The starting design is a 126-residue nanobody directed at a DUF5666 domain-containing protein from a Vulcanimicrobiota bacterium. All structures here are modeled, so every effect on binding is a prediction rather than a measurement.

Target: MKRSFFLLSAMLALAPSALWAHPSHTLSFSGRLVGIHYQQPSIDVRVGAKTLEVRVTPNTSIQRSGVFATLASLRLGDRVEVLAARSGKMLVAQSISAH

Starting nanobody: QVQLVESGGGLVQAGGSLRLSCAASGRTSSIALMGWFRQAPGKEREIVGAILWSGGNTYYADSVRGRVTISRDYAQNTVYLQMNSLKPEDTAVYYCAALGRRKYYISIEPSGFDYWGQGTQVTVSS

Here is the predicted structure of the unmutated complex.
């Protein structure tokens, strides 16, 4: 079975097209950046009435306004689009695109 | 440990302007973030905007963006909310709030703020 990686980076910006039935607990959501925990690190994203904590790792791809960035570039109140994988009770960010 | 006192509220006509002040006293060196919130009757308290105490970066809620400015007078430990182009829907009790310095954490959610003023009423007549 081939890897359909086209899923992939461009799709992560806006993944409208294809769903792959692979064993993945990947979630895509958007909301407001309402908190930053610098020691973990993680971010709190408000999505509707809920706030989701998403862990940031060295492998997390971060962009701000279309430019590759780091956690330090994110600002409270940014609109963020997050692609995260579920790891137990934790969400781990694969990518964060802030505007 | 930190006391906050709002002032400057009042009655203003739609289209008008108003400047709120929040004077902080006590252990003000422990403040990391100052915020302005508002609560209209029957509604949840909502953020208007916030300012980082030492860096000066600001956040504004979408409902007020472009119409408000938060500024700070460091010498007097005072934060201001300048509101322009006021609308009847801006009628609310406005609260100043402060988030105390914590180990590597910042937030703009109401539950994240440690100190609150008693509020000042802003009424915008149509």
């Amino acid at each position: 079975m081939k890897r359909s990686f086209f899923l992939l980076s461009a799709m992560l910006a806006l993944a409208p097209s294809a769903l792959w039935a692979h064993p993945s607990h990947t979630l895509s959501f958007s909301g407001r950046l309402v908190g930053i925990h610098y020691q973990q690190p993680s971010i709190d994203v408000r999505v509707g009435a809920k706030t989701l904590e998403v862990r940031v790792t060295p492998n997390t791809s971060i962009q701000r306004s279309g430019v590759f960035a780091t956690l330090a570039s994110l600002r409270l109140g940014d609109r963020v689009e997050v692609l995260a994988a579920r790891s137990g009770k934790m969400l781990v960010a694969q990518s964060i695109s802030a505007h | 440990q930190v006391q906050l006192v709002e002032s400057g509220g009042g009655l203003v006509q739609a289209g008008g302007s108003l400047r709120l002040s929040c004077a902080a006293s006590g252990r003000t060196s422990s403040i990391a973030l100052m915020g302005w919130f508002r609560q209209a009757p029957g509604k949840e308290r909502e953020i208007v905007g916030a300012i980082l105490w030492s860096g000066g970066n600001t956040y504004y809620a979408d409902s007020v963006r472009g119409r408000v400015t938060i500024s700070r007078d460091y010498a007097q430990n005072t934060v201001y909310l300048q509101m322009n182009s006021l609308k009847p829907e801006d009628t609310a009790v406005y609260y100043c709030a402060a988030l105390g310095r914590r180990k590597y954490y910042i937030s703009i959610e109401p539950s994240g703020f440690d100190y609150w003023g008693q509020g000042t009423q802003v009424t915008v007549s149509s």

Residues are numbered sequentially along each chain, without an antibody numbering scheme.

The nanobody lays its CDR3 loop along a target strand. Binder Y104, I106 and I108 form backbone-to-backbone hydrogen bonds with target Y38, I36 and V34, respectively, and binder S107 hydrogen-bonds to the backbone of V34. Among the side chains, binder Y104 rests against target Q39, Y105 against H37, I106 against I36, Y38 and L76, and I108 against V34 and L76. Binder E109 touches target V34 and forms a salt bridge with R46. Outside CDR3, binder Y59 in CDR2 meets target G77, and framework D62 forms a salt bridge with target R32.

Each round makes one swap in the running best, which is initially this design.

## Round 1

Problem: What happens when binder CDR3 changes from I to S at position 106?

Solution: The predicted effect is strongly negative. I106 nestles among target I36, Y38 and L76, whereas the serine variant has no reliably modeled pose. A small polar side chain probably leaves this hydrophobic patch unfilled.

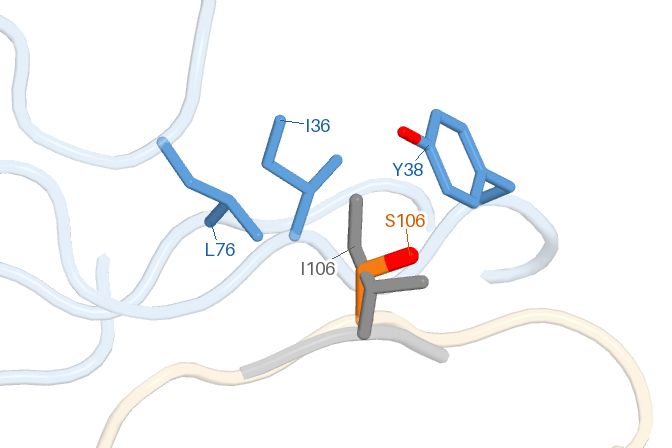
I to S at position 106 beside target I36, Y38 and L76, with the old side chain gray, the new one orange and target residues blue. Dashes in these pictures mark polar contacts in a single prediction; the text follows the consensus of the predictions, so the two can differ.

## Round 2

Problem: How does I to F at position 108, also in CDR3, fare?

Solution: It underperforms badly in silico. I108 fits against target V34 and L76, and with phenylalanine the binder's placement becomes uncertain. Both side chains are hydrophobic, so the ring's bulk or shape is the likely obstacle.

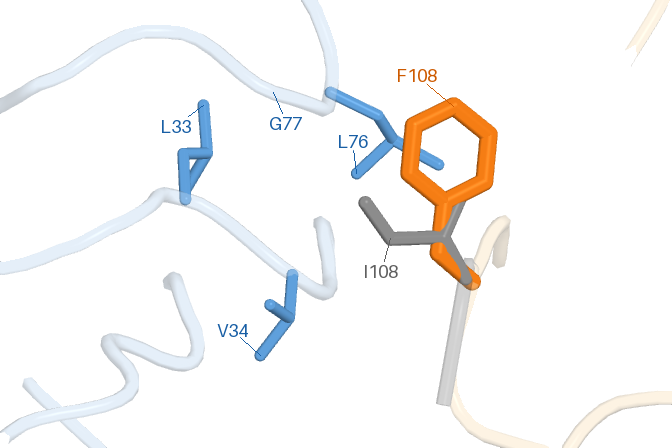
I to F at position 108, with target L33, V34, L76 and G77.

## Round 3

Problem: What follows from Y to K at position 105 in CDR3?

Solution: This is a predicted loss. Y105 leans on target H37, while the lysine variant finds no dependable pose. A charged tip may be a poor substitute for a surface that can lie against the histidine ring.

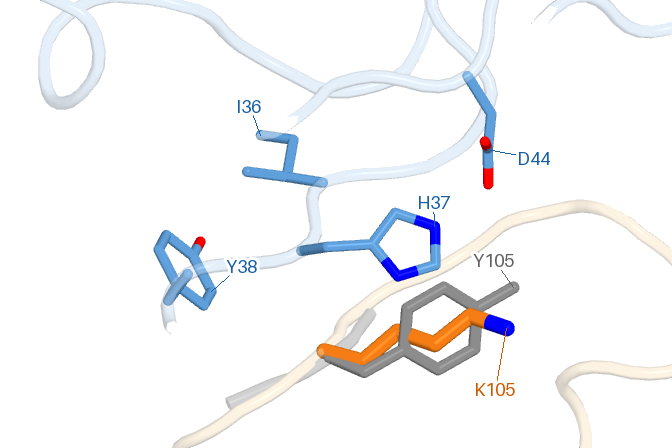
Y to K at position 105, with target I36, H37, Y38 and D44.

## Round 4

Problem: How does CDR3 respond to S to D at position 107?

Solution: The variant comes out far behind in the prediction. S107 hydrogen-bonds to the backbone of target V34, and with aspartate the pose is unresolved. Aspartate is larger, cannot normally donate a side-chain hydrogen bond and may be repelled by nearby target D44.

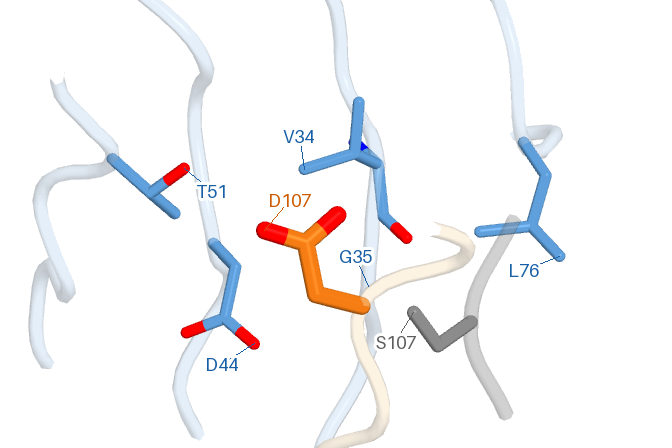
S to D at position 107, with the variant laid onto the earlier design's pose beside target V34, G35, D44, T51 and L76.

## Round 5

Problem: What is the effect of Y to G at position 105?

Solution: The predicted effect is negative, and the model cannot place the variant with confidence. Glycine removes the side chain that covers target H37, and its flexibility may loosen the paired stretch of CDR3.

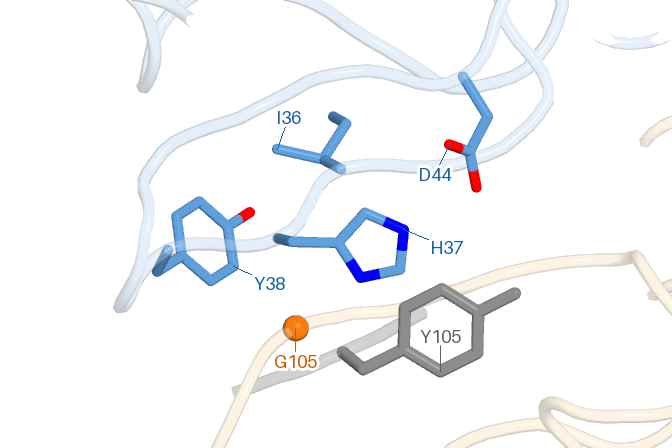
Y to G at position 105, with target I36, H37, Y38 and D44.

## Round 6

Problem: In CDR2, how does Y to S at position 59 compare?

Solution: A large predicted loss follows. Y59 lies against target G77, where the absence of a side chain lets a ring approach the backbone. Serine probably cannot reach that surface, and no trustworthy pose emerges.

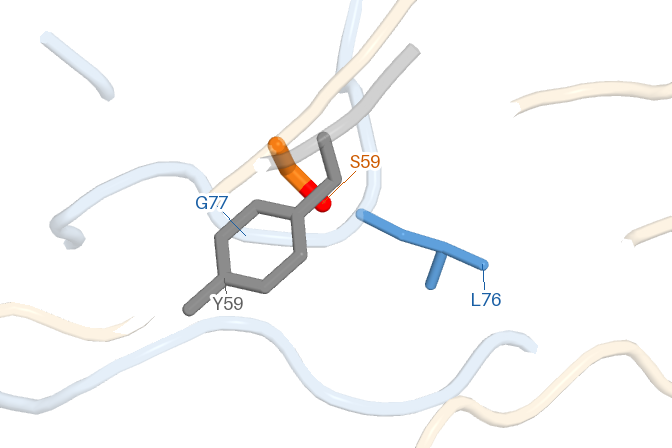
Y to S at position 59, with target L76 and G77.

## Round 7

Problem: What does S to N at position 107 do?

Solution: It underperforms by a wide margin in silico. The pose in which serine bonds to target V34 gives way to an uncertain one. Asparagine is neutral and can donate hydrogen bonds, so limited room may explain both this result and aspartate's.

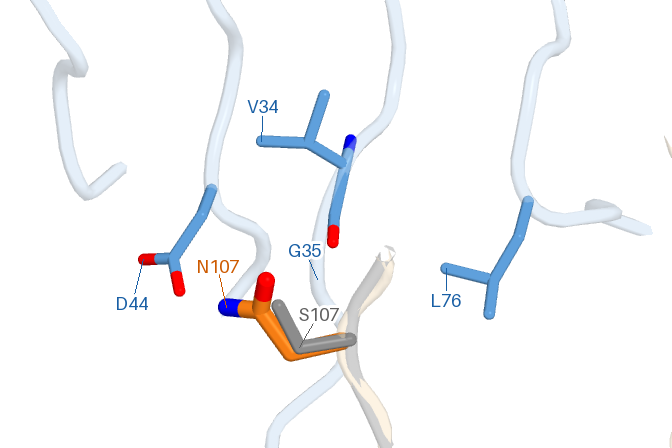
S to N at position 107, with target V34, G35, D44 and L76.

## Round 8

Problem: How does Y to R at position 104, in CDR3, turn out?

Solution: The predicted gain is large, and this becomes the running best. R104 keeps the backbone hydrogen bond to target Y38 but lacks tyrosine's contact with Q39 in this model. A flexible, charged side chain may suit this target loop better than a ring, though no new contact accounts for the gain.

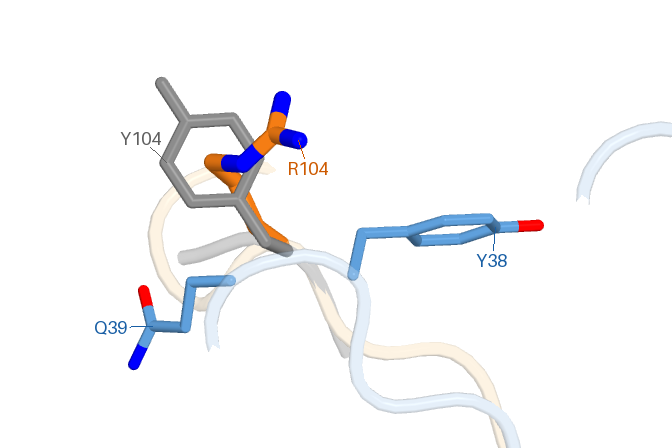
Y to R at position 104, with target Y38 and Q39.

## Round 9

Problem: With binder R104 in place, what comes of Y to M at position 105?

Solution: Methionine comes out ahead in the prediction and is carried forward. In the running best, Y105 touches target I36 and H37, whereas M105 touches only H37. Its pliable, nonpolar chain may fit the histidine more comfortably despite the lost contact.

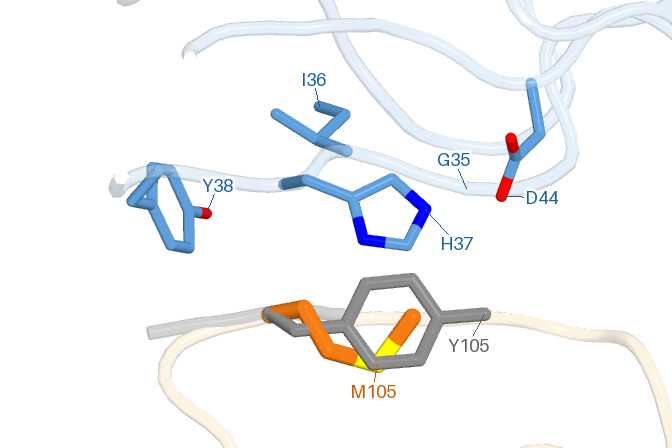
Y to M at position 105, with target G35, I36, H37, Y38 and D44.

## Round 10

Problem: What is the result of S to I at position 107?

Solution: The result is a heavy predicted loss, with no settled pose. Isoleucine lacks the hydroxyl available for serine's bond to target V34 and adds branched bulk. Acidic, neutral polar and hydrophobic replacements all fare poorly here, and all are larger than serine, which suggests a cramped site.

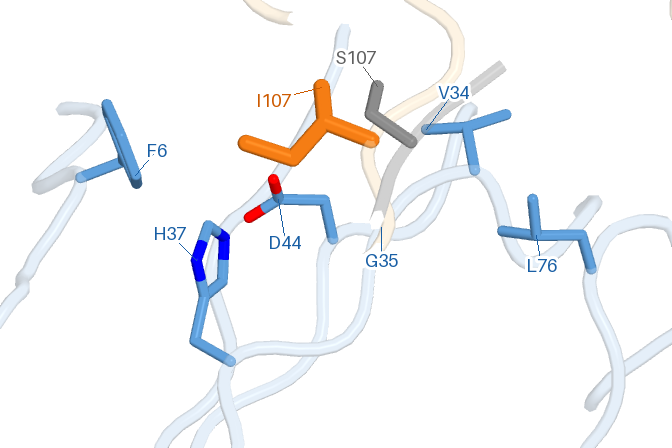
S to I at position 107, with target F6, V34, G35, H37, D44 and L76.

## Round 11

Problem: How does M to Q at position 105 affect the design?

Solution: It underperforms in silico. Glutamine keeps methionine's contact with target H37 and adds a hydrogen bond to it. That bond may not repay the cost of pulling a polar amide away from water.

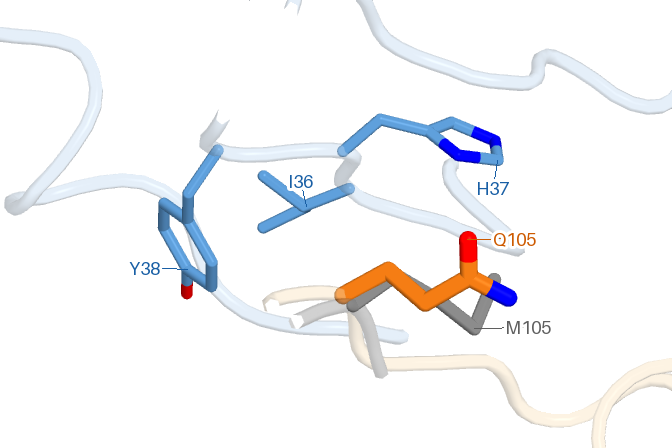
M to Q at position 105, with target I36, H37 and Y38.

## Round 12

Problem: What about M to E at position 105?

Solution: The predicted effect is negative. Like glutamine, glutamate both touches target H37 and hydrogen-bonds to it. Methionine does better with packing alone, which suggests that a nonpolar tip suits this spot.

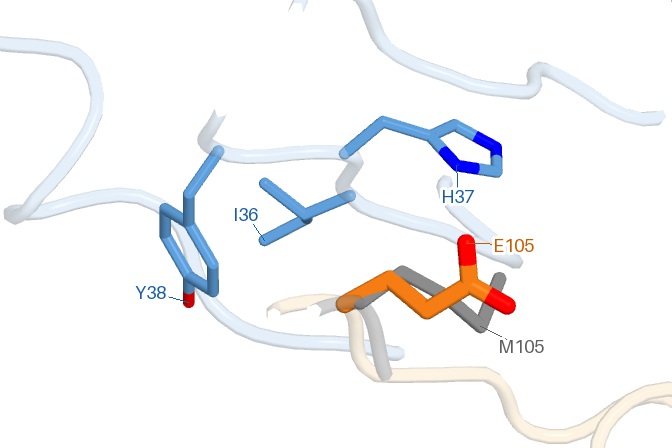
M to E at position 105, with target I36, H37 and Y38.

## Round 13

Problem: What happens in CDR2 with T to I at position 58?

Solution: This variant outperforms the running best in silico and replaces it. T58 has no consistent contact with the target, while I58 just grazes target L76. Isoleucine may extend the hydrophobic surface around that leucine, but so faint a contact is only a tentative explanation.

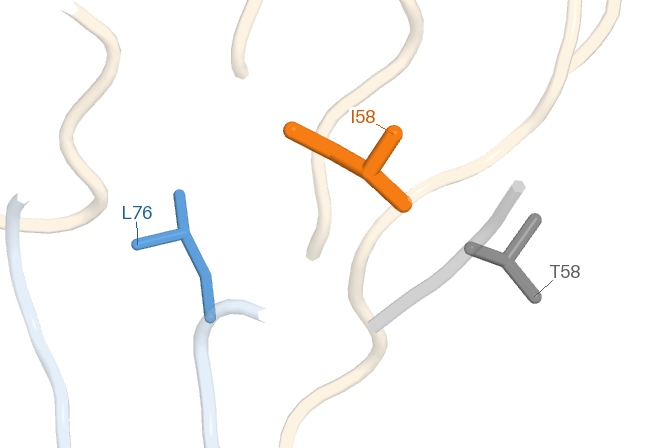
T to I at position 58, with target L76.

## Round 14

Problem: With binder I58 and M105 present, how does R to Y at position 104 fare?

Solution: It comes out far behind in the prediction. In this background, both residues bond to the backbone of target Y38 and touch Q39. With tyrosine, however, binder Y59 loses a contact it has by now with target L76, hinting at a small shift in seating. The preference for arginine thus holds in both backgrounds, although its local contacts do not explain why.

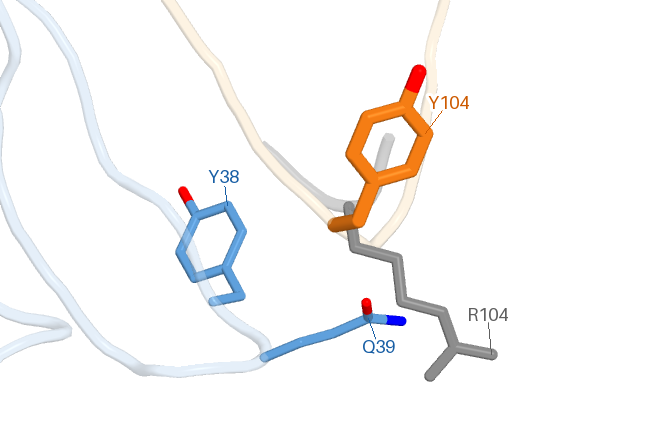
R to Y at position 104, with target Y38 and Q39.

## Round 15

Problem: What follows from Y to W at position 59?

Solution: The predicted loss is large. Tryptophan retains tyrosine's contacts with target L76 and G77 and adds a hydrogen bond to the L76 backbone. The contacts offer no reason for the drop, though the larger ring system may fit awkwardly.

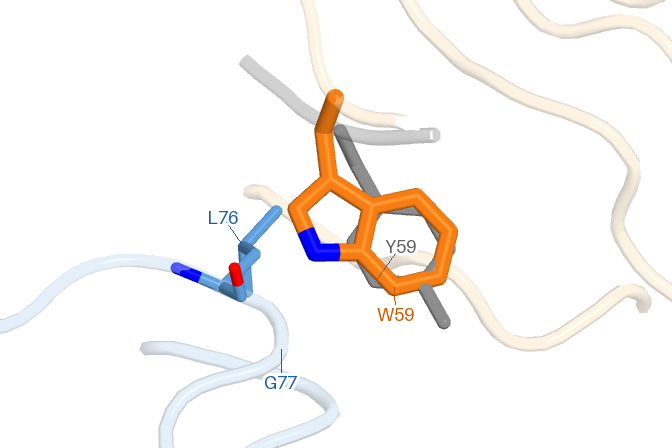
Y to W at position 59, with target L76 and G77.

## Round 16

Problem: How does M to L at position 105 compare?

Solution: Leucine underperforms severely in silico. It touches target H37 just as methionine does, so the contacts do not distinguish them. Being nonpolar appears insufficient, and methionine's longer, unbranched shape may be what matters.

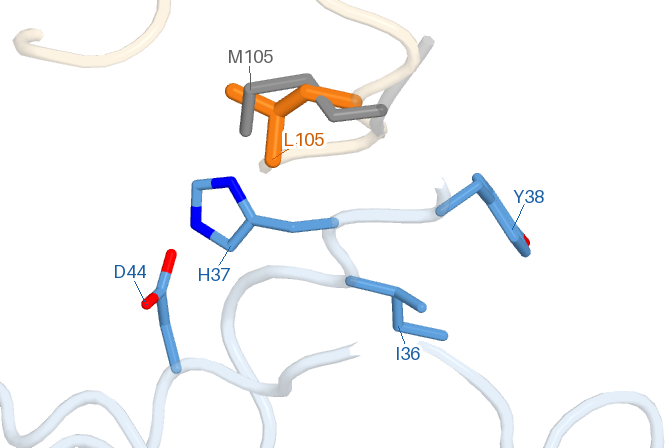
M to L at position 105, with target I36, H37, Y38 and D44.

## Round 17

Problem: With binder I58 present, what does M to Y at position 105 do?

Solution: This swap is a predicted loss. Tyrosine reaches target I36 as well as H37, yet trails methionine, as it does in round 9. A flexible fit against H37 seems to count for more than broader coverage.

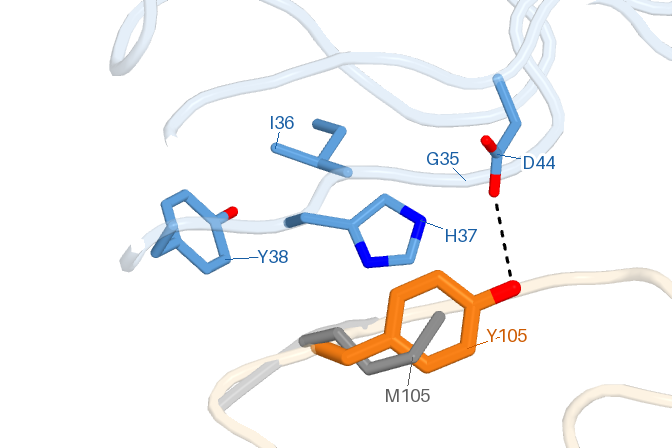
M to Y at position 105, with target G35, I36, H37, Y38 and D44.

## Round 18

Problem: What is the effect of Y to Q at position 59?

Solution: The predicted effect is sharply negative. Y59 covers target L76 and G77, while the glutamine variant cannot be positioned reliably. Together with serine and tryptophan, this points to a need for a ring of about tyrosine's size.

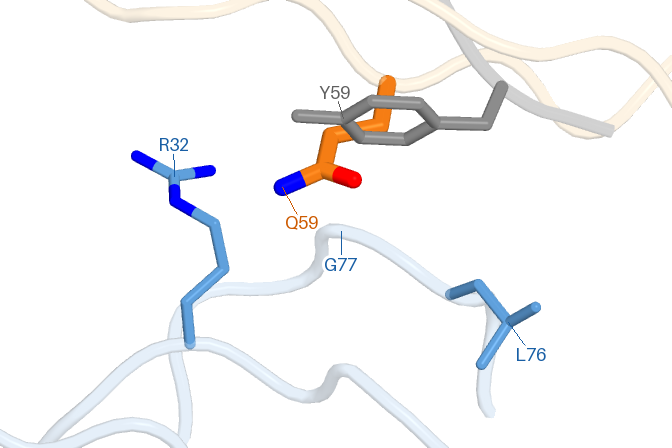
Y to Q at position 59, with target R32, L76 and G77.

## What the target favors

The overall best is the design from round 13, which carries Y to R at position 104, Y to M at position 105 and T to I at position 58. It comes out far ahead of the start in the prediction, and its interface is modeled with confidence.

Final nanobody: QVQLVESGGGLVQAGGSLRLSCAASGRTSSIALMGWFRQAPGKEREIVGAILWSGGNIYYADSVRGRVTISRDYAQNTVYLQMNSLKPEDTAVYYCAALGRRKRMISIEPSGFDYWGQGTQVTVSS

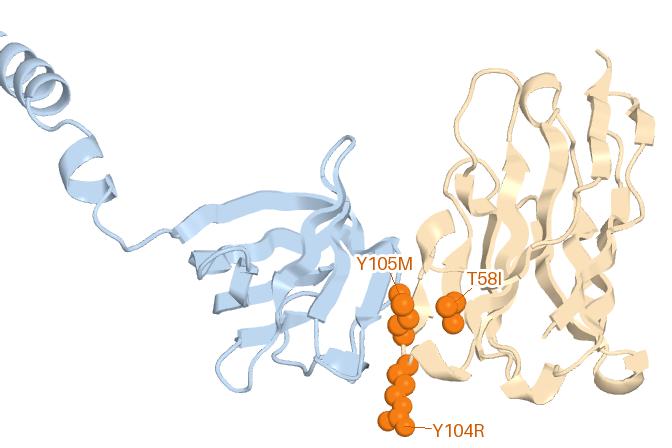
The whole final complex, with the target pale blue, the binder pale orange and the side chains that differ from the start as orange spheres.

The predictions favor a CDR3 that pairs with the target's backbone at V34, I36 and Y38, using binder positions 108, 106 and 104. Isoleucine suits both 106 and 108, beside target L76, though each is tested against only one alternative. Between them, position 107 favors a small serine that bonds to the backbone of target V34. Position 104 favors arginine over tyrosine, and 105 favors flexible, nonpolar methionine against target H37.

In CDR2, the predictions favor tyrosine at 59, over target L76 and G77, and isoleucine rather than threonine at 58. Binder E109 touches target V34, forms a salt bridge with R46 and hydrogen-bonds to T51 in the final model, but no swap tests its importance.

The predictions argue against shrinking 106 to serine, putting phenylalanine at 108, enlarging 107, or replacing tyrosine at 59 with a smaller polar residue or tryptophan. At 105, they disfavor glycine, polar or charged tips, leucine's branching and tyrosine's ring. Added hydrogen bonds at 59 and 105 accompany predicted losses, so side-chain fit appears a better guide here than extra contacts.